Antibody Fv binding to a VOC family protein

The starting design is an antibody Fv modelled against a VOC family protein from the Terrabacteria group. All structures and binding effects here are a prediction model's estimates, and none has been measured.

Target sequence: MTIVHGVVFDCADAAALAAFWKDALGWEYRTRRPEEGWVSLQPPGGPAAGFISFGAVPEGKVVKNRVHLDIRPSEGVAWEEERARLEALGATTLQHFEDAHDIMADPEGNEFCLLNPRWY

Starting design: VH: QVQLQQSGAEVKKPGESLKISCKGSGYSFTDNFIGWVRQMPGKGLEWMGIIYPDDSDTRYSPSFQGQVTISADKSISTAYMQWSSLKASDTAMYYCARKERPRFPTFDPNANNSFDIWGQGTMVTVSS VL: DIQMTQSPSTLSASVGDRVTITCRASQSILKNLAWYQQKPGKAPKLLIYQASNLQSGVPSRFSGSESGTEFTLTISSLQPDDFATYYCQQLYKRPYTFGQGTKLEIK

Here is the predicted structure of the unmutated complex.
């Protein structure tokens, strides 16, 4: 049986993109080697599996991703408040479905969904 | 064949109650919204409110809040609009329409979330 | 509430003309805009969803576009069947308001 160790984002600027996701998720740095084009994040409170890491690569994004994160507001945080917070951190809202989710992009254009808790 | 079938035309007097219906067929009634639209004679379209039949979550336009009741009976795939006391100004055509929602967080920025299927309308005439 | 302002209120045109109808939202709605056609005594018919996507069964002479909060419905070559009233509607958030309508009349 295999275990999911984490997800890696190939990106242009590992430090900048990791900083966005660190603040978005409230996660912590696990490994920070920006001069080597590598930054890894972990959930707060310990060395659990399920890291999110960022590796610098020369290739740019050409088409939409075929894999994306689904995230939701923390308990007690309104959906529209969380959207505004993510936008202030550097996300862009690409589409808004009031009765489902937002489709958003991170600062490097990686798509993700911000789920409306009413429907998820 | 996806369709919405509305109840027949009504002629009423002020102060009378009324309940009109909208029956969906050919699709999953509980997975889709039913919205209601008023059109006064010679006037434009006015969005009145919407219901999600699965849990009866109902939202009204502020202009219609407290003036009508929207409900659904999902066991017979039917939505309703109801007045407790009709006024002459309620004379209008009333449409129901289906609205879809994205059910899964797939990346589809062009998902159709519009009112794509409409009932034929119910004419309500209120006069003394 | 999001206000939808349609212009013009009435448009006179001839068969074969290119016509343009405009709808402006009072705030950003992204591409959550639908266009409907309504003929006298009939229910509205969805033409365009998500600002620019043609509904199945609608002729390709109909198209939609957006720039910021301004949305445009275009009929490239007007046919006799196209004389009707046209409405925009925002689907961004409740209440899902309509524009006041544009009546397209034969000249």

Numbering runs sequentially along each chain, without an antibody scheme. The long heavy-chain CDR-H3 loop lies across the target's strands, reaching from Phe97 to His68 and Lys64. Heavy-chain Phe33 and Tyr52 rest on target Trp119, while heavy-chain Asp55 and Asp57 pair with target Arg118. The light chain follows the target from Gln95 to Asp99. This design is the first baseline, meaning the best so far, on which each variant is built and judged.

Variant 1. Replacing heavy-chain Tyr52 with Phe, light-chain Asn32 with Arg and light-chain Tyr92 with Phe is predicted to destabilize the complex. Both new rings keep their packing. Light-chain Arg32 lies against target Gln95 but lacks the hydrogen bond Asn made to it, and light-chain Gln50 loses its bond to Gln95 too. That amide may prefer compact polar partners.

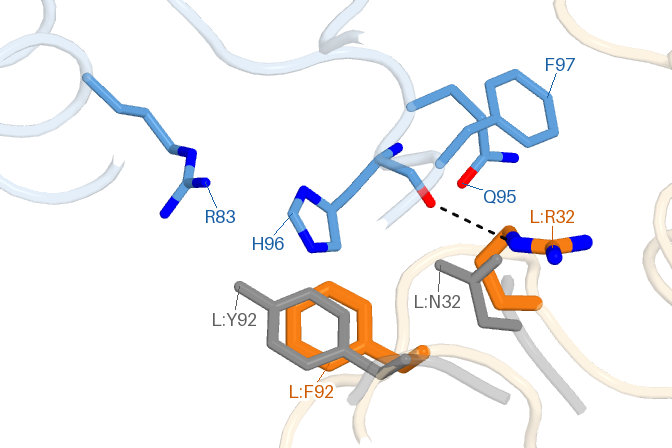
Light-chain Asn32 to Arg and Tyr92 to Phe near target Gln95, His96 and Phe97, with old side chains gray, new ones orange and target residues blue. Here and below, any dashes link polar atoms that lie close in one sampled model; the text goes by what most predictions agree on, which may be fewer bonds.

Variant 2. With heavy-chain Tyr52 to Gly, light-chain Arg94 to Asn and light-chain Tyr96 to Gly, the modelled interaction gets much weaker. Neither glycine holds the target, so one ring's packing on Trp119 and the other's hydrogen bonds to Glu98 and Asp99 vanish. Light-chain Asn94 bonds to target Asp99, but being neutral it cannot replace the salt bridges to both acids.

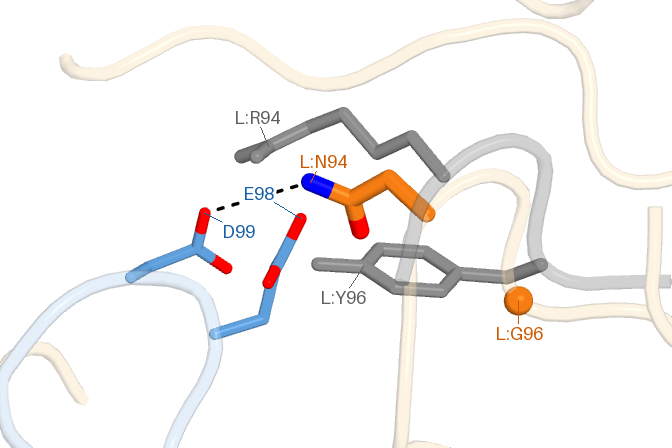
Light-chain Arg94 to Asn and Tyr96 to Gly, with target Glu98 and Asp99.

Variant 3. Heavy-chain Tyr52 to Lys and Pro102 to Tyr are expected to reduce affinity sharply. The lysine still lies against target Trp119. The proline sat on target Phe97 and Ala100, whereas the tyrosine only grazes Ala100 and Tyr120, suggesting that its large ring fits poorly.

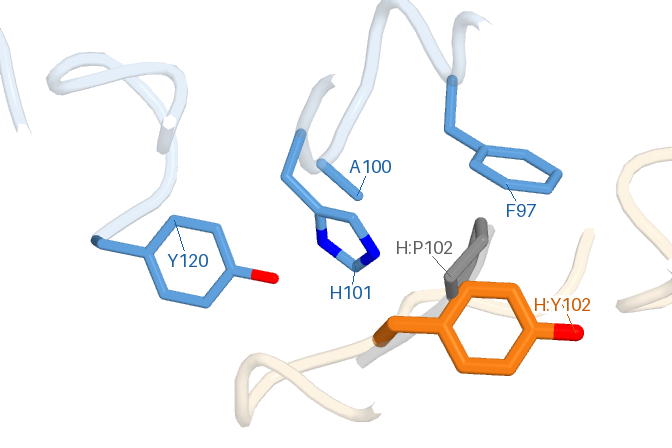
Heavy-chain Pro102 to Tyr, with target Phe97, Ala100, His101 and Tyr120.

Variant 4. Heavy-chain Pro102 to Asp, heavy-chain Asp108 to Ala and light-chain Tyr92 to Arg are predicted to destabilize the complex greatly. Heavy-chain Asp102 gives up the nonpolar packing on target Phe97 and Ala100, while position 108 had little contact to lose. Light-chain Arg92 adds a hydrogen bond to target His96 but approaches target Arg83, which probably repels it.

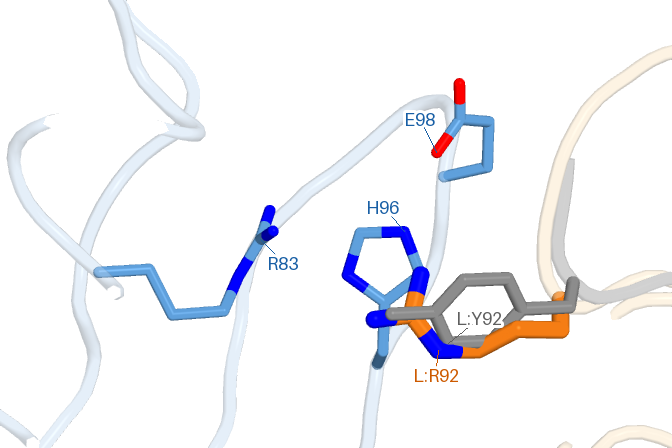
Light-chain Tyr92 to Arg, with target Arg83, His96 and Glu98.

Variant 5. After heavy-chain Asp55 to Asn, heavy-chain Ala111 to Pro and light-chain Tyr92 to Gln, the modelled interaction gets weaker. The proline and glutamine preserve their predecessors' contacts, but neutral Asn cannot form the salt bridge to target Arg118. Light-chain Asn32 and Gln50 also stop bonding to target Gln95, so either site could account for the decline.

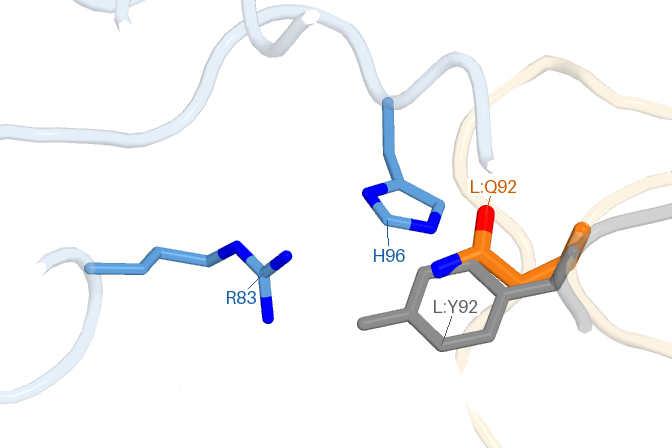
Light-chain Tyr92 to Gln, with target Arg83 and His96.

Variant 6. Heavy-chain Pro105 to Asn, with light-chain Tyr92 to Leu and Tyr96 to Phe, is expected to reduce affinity. The proline nestled among target Asp70, Cys113, Leu115 and Tyr120 and made a backbone bond to His68; the asparagine makes no lasting contact. Light-chain Phe96 lacks the hydroxyl that bonded to target Glu98 and Asp99, and light-chain Leu92 loses a backbone bond to target His96.

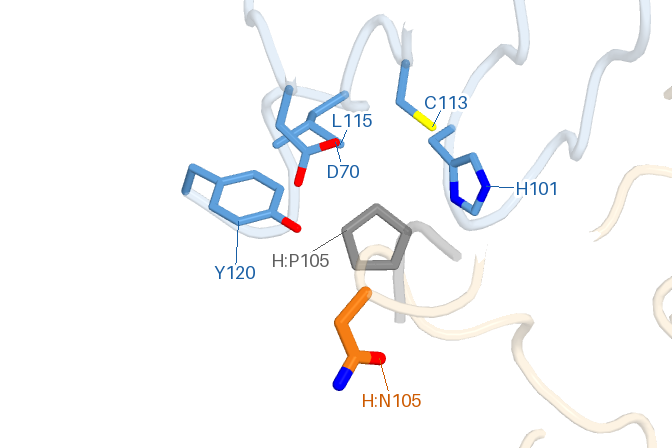
Heavy-chain Pro105 to Asn, with target Asp70, Cys113, Leu115 and Tyr120.

Variant 7. Combining heavy-chain Tyr52 to Phe, heavy-chain Arg103 to Ile and light-chain Asn32 to Asp makes the modelled interaction far weaker. The phenylalanine stays on target Trp119, and heavy-chain position 103 remains peripheral. Light-chain Asp32 loses the hydrogen bonds to target Gln95 and the His96 backbone, plausibly because a carboxylate cannot donate them as an amide can.

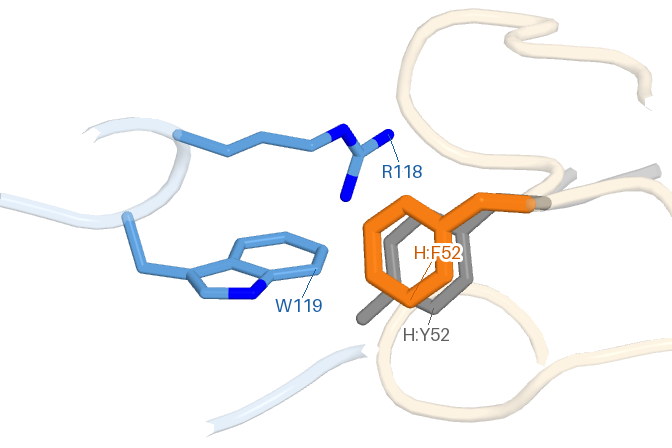
Heavy-chain Tyr52 to Phe, with target Arg118 and Trp119.

Variant 8. Heavy-chain Tyr52 to Leu, light-chain Leu30 to Gln and light-chain Arg94 to Asn are predicted to destabilize the complex severely. The glutamine keeps its packing and adds a bond to the target His96 backbone. However, the new leucine leaves target Trp119, and the asparagine hardly reaches target Glu98 and Asp99, so aromatic packing and salt bridges disappear together.

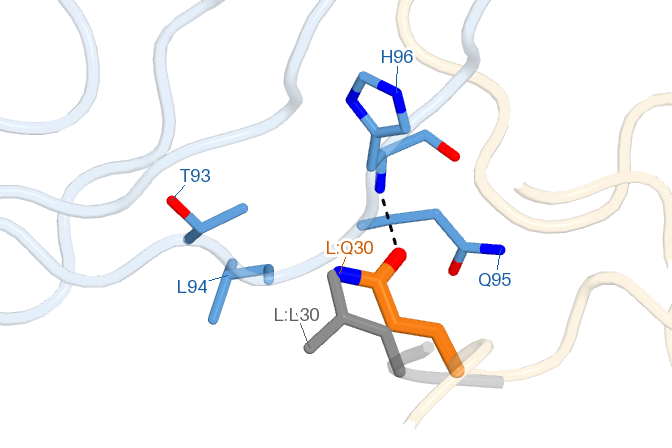
Light-chain Leu30 to Gln, with target Thr93, Leu94, Gln95 and His96.

Variant 9. Three light-chain replacements, Leu30 to Ser, Tyr92 to Asn and Arg94 to Asn, are expected to reduce affinity substantially. The shorter side chains at 30 and 92 no longer cover target His96, and the salt bridges from position 94 are gone again. A new bridge from light-chain Lys93 to target Glu80 apparently cannot compensate.

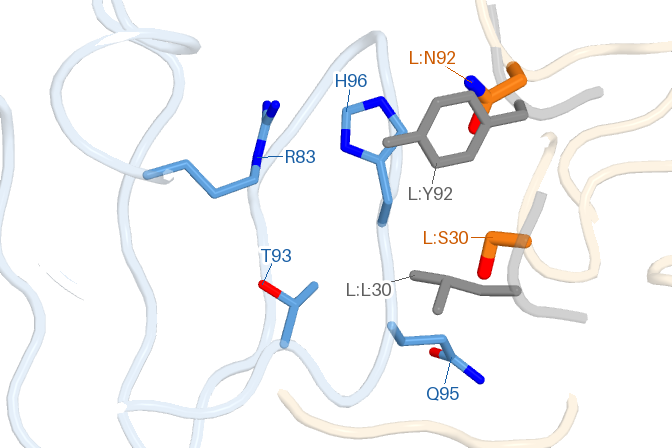
Light-chain Leu30 to Ser and Tyr92 to Asn, with target Arg83, Gln95 and His96.

Variant 10. With heavy-chain Pro105 to Thr and light-chain Tyr92 to Phe, the modelled interaction gets weaker. The threonine keeps most of the proline's contacts and bonds to target Asp70, though it misses Cys113. The phenylalanine behaves like the tyrosine. Light-chain Arg94 and Tyr96 each lose a hydrogen bond to target Glu98, but the contacts offer no clear single cause.

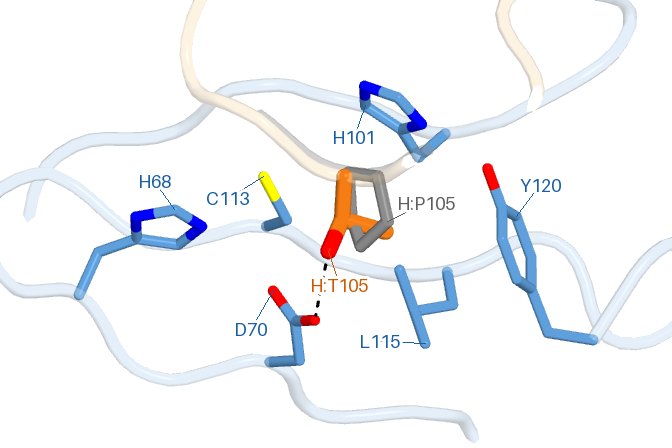
Heavy-chain Pro105 to Thr, with target His68, Asp70, Cys113, Leu115 and Tyr120.

Variant 11. Heavy-chain Arg101 to Asn, light-chain Asn32 to Tyr and light-chain Arg94 to Lys are predicted to destabilize the complex markedly. The original residues engaged target Gln95, His96, Glu98, Asp99 and Trp119. The variant has no reliably placed binding geometry, so its contacts cannot explain the result.

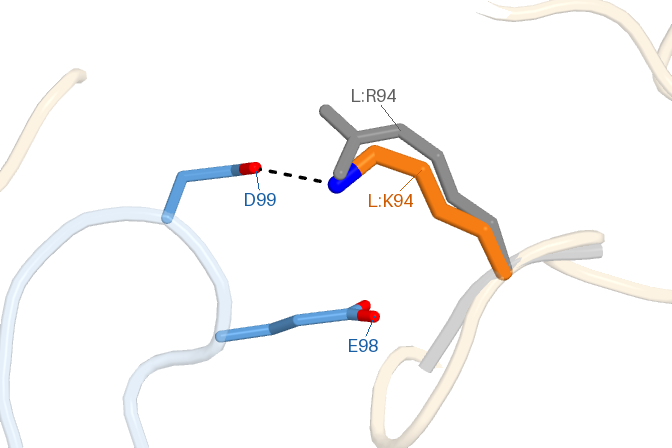
Light-chain Arg94 to Lys, with target Glu98 and Asp99.

Variant 12. Three heavy-chain replacements, Pro102 to Leu, Phe107 to Asn and Pro109 to Leu, are expected to enhance affinity. Heavy-chain Leu102 keeps the packing on target Phe97 and Ala100. Heavy-chain Leu109 reaches target Leu94 while retaining Ile103 and the backbone bond to Gln95. The asparagine trades ring packing for hydrogen bonds to target Lys64 and the Asn65 backbone. Polar groups meeting polar ones, and leucines meeting nonpolar surface, may explain the gain, though no replacement is isolated. All three enter the baseline.

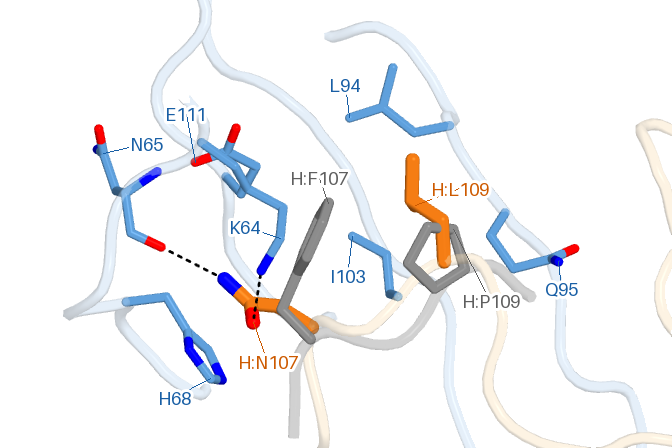
Heavy-chain Phe107 to Asn and Pro109 to Leu, with target Lys64, Asn65, Leu94, Gln95 and Ile103.

Variant 13. Heavy-chain Asn107 to Ser and light-chain Tyr96 to Arg are predicted to stabilize the complex. The serine makes fewer hydrogen bonds but still bonds to target Lys64 and touches His68. Where the tyrosine packed on target Glu98 and bonded to Asp99, the arginine forms salt bridges with both. The added charge pairing is a likely contributor, and both replacements join the baseline.

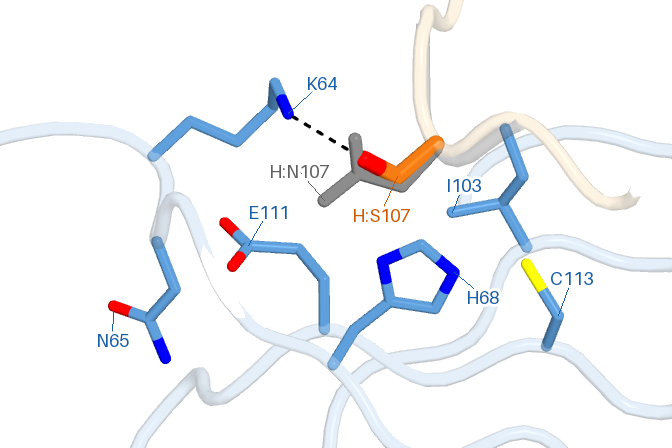
Heavy-chain Asn107 to Ser, with target Lys64, Asn65 and His68.

Variant 14. Heavy-chain Thr106 to His and light-chain Arg94 to Glu are expected to reduce affinity. The histidine keeps the backbone bond to target His101. The glutamate loses the arginine's hold on target Glu98 and Asp99, presumably repelled by them, and light-chain Arg96 also lets go of Glu98. Heavy-chain Arg59 now pairs with target Asp99, perhaps softening the loss.

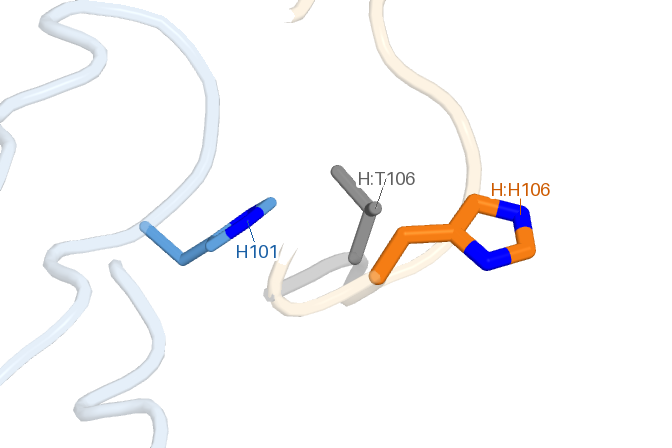
Heavy-chain Thr106 to His, with target His101.

Variant 15. The variant carrying heavy-chain Arg101 to Asn, light-chain Leu30 to Phe and light-chain Tyr92 to Lys has a weaker modelled interaction. The phenylalanine extends its packing to target Thr93 and Leu94, and the lysine stays on target His96. The asparagine, however, seems too short to reproduce the arginine's packing on target Trp119 and bond to its backbone. Heavy-chain Phe104 and Pro105 also lose their contacts with target Tyr120.

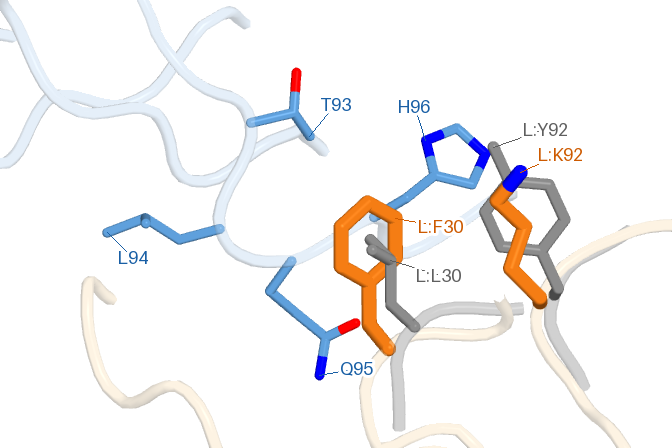
Light-chain Leu30 to Phe and Tyr92 to Lys, with target Thr93, Leu94, Gln95 and His96.

Variant 16. Heavy-chain Ser107 to Phe, Leu109 to Met and Asn113 to Ser are predicted to destabilize the complex considerably. The methionine preserves the leucine's contacts. The phenylalanine resumes its original packing at the cost of the hydrogen bond to target Lys64, and the new serine scarcely meets target Phe97. Backbone bonds from heavy-chain Phe104 and Thr106 also disappear, suggesting that the loop sits less snugly.

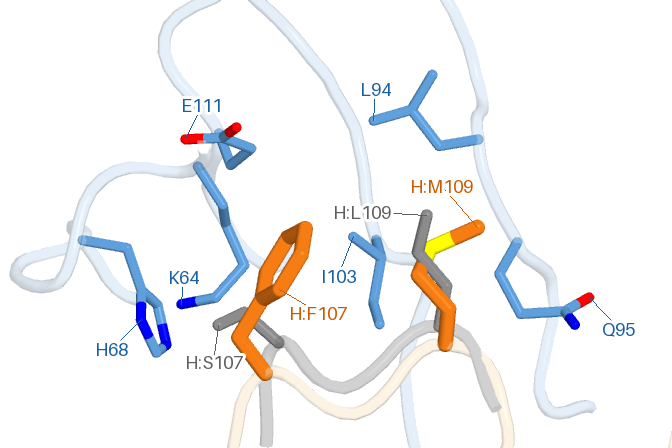
Heavy-chain Leu109 to Met and Ser107 to Phe, with target Lys64, His68, Leu94 and Ile103.

The best design is variant 13, which carries heavy-chain Pro102 to Leu, Phe107 to Ser and Pro109 to Leu, plus light-chain Tyr96 to Arg. Its interface is confidently modelled, and its predicted binding is far stronger than that of the starting design.

Final design: VH: QVQLQQSGAEVKKPGESLKISCKGSGYSFTDNFIGWVRQMPGKGLEWMGIIYPDDSDTRYSPSFQGQVTISADKSISTAYMQWSSLKASDTAMYYCARKERLRFPTSDLNANNSFDIWGQGTMVTVSS VL: DIQMTQSPSTLSASVGDRVTITCRASQSILKNLAWYQQKPGKAPKLLIYQASNLQSGVPSRFSGSESGTEFTLTISSLQPDDFATYYCQQLYKRPRTFGQGTKLEIK

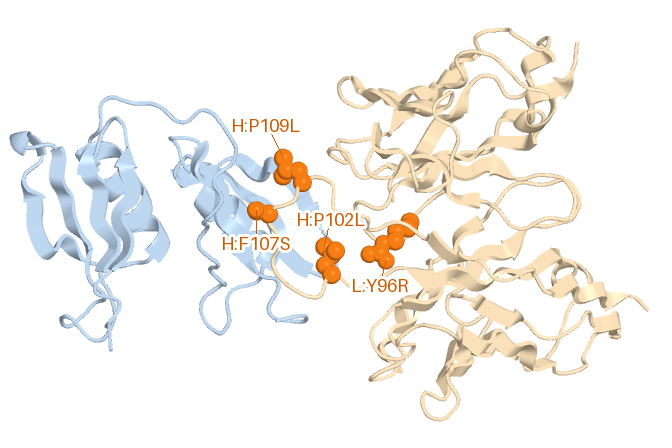
The whole final complex, with the target pale blue, the binder pale orange and side chains that differ from the start as orange spheres.

Since every variant combines replacements, preferences at single positions are inferences. The predictions favor arginines at light-chain 94 and 96 facing target Glu98 and Asp99, and aspartates at heavy-chain 55 and 57 facing target Arg118. Around target Trp119 they favor heavy-chain Phe33, Tyr52 and Arg101. Along the heavy-chain CDR-H3 loop they favor leucine at 102 on target Phe97 and Ala100, proline at 105 by target Leu115, a small polar residue at 107 for target Lys64, and leucine at 109 on target Leu94 and Ile103. Target Gln95 and His96 appear best served by the amides of light-chain Asn32 and Gln50, with packing from light-chain Leu30 and Tyr92.

The predictions argue against a neutral or acidic residue at light-chain 94, a charge at light-chain 32, and arginine at light-chain 92 near target Arg83. They also disfavor tyrosine or aspartate at heavy-chain 102, and shortening the side chains that cover target His96, Phe97 and Trp119.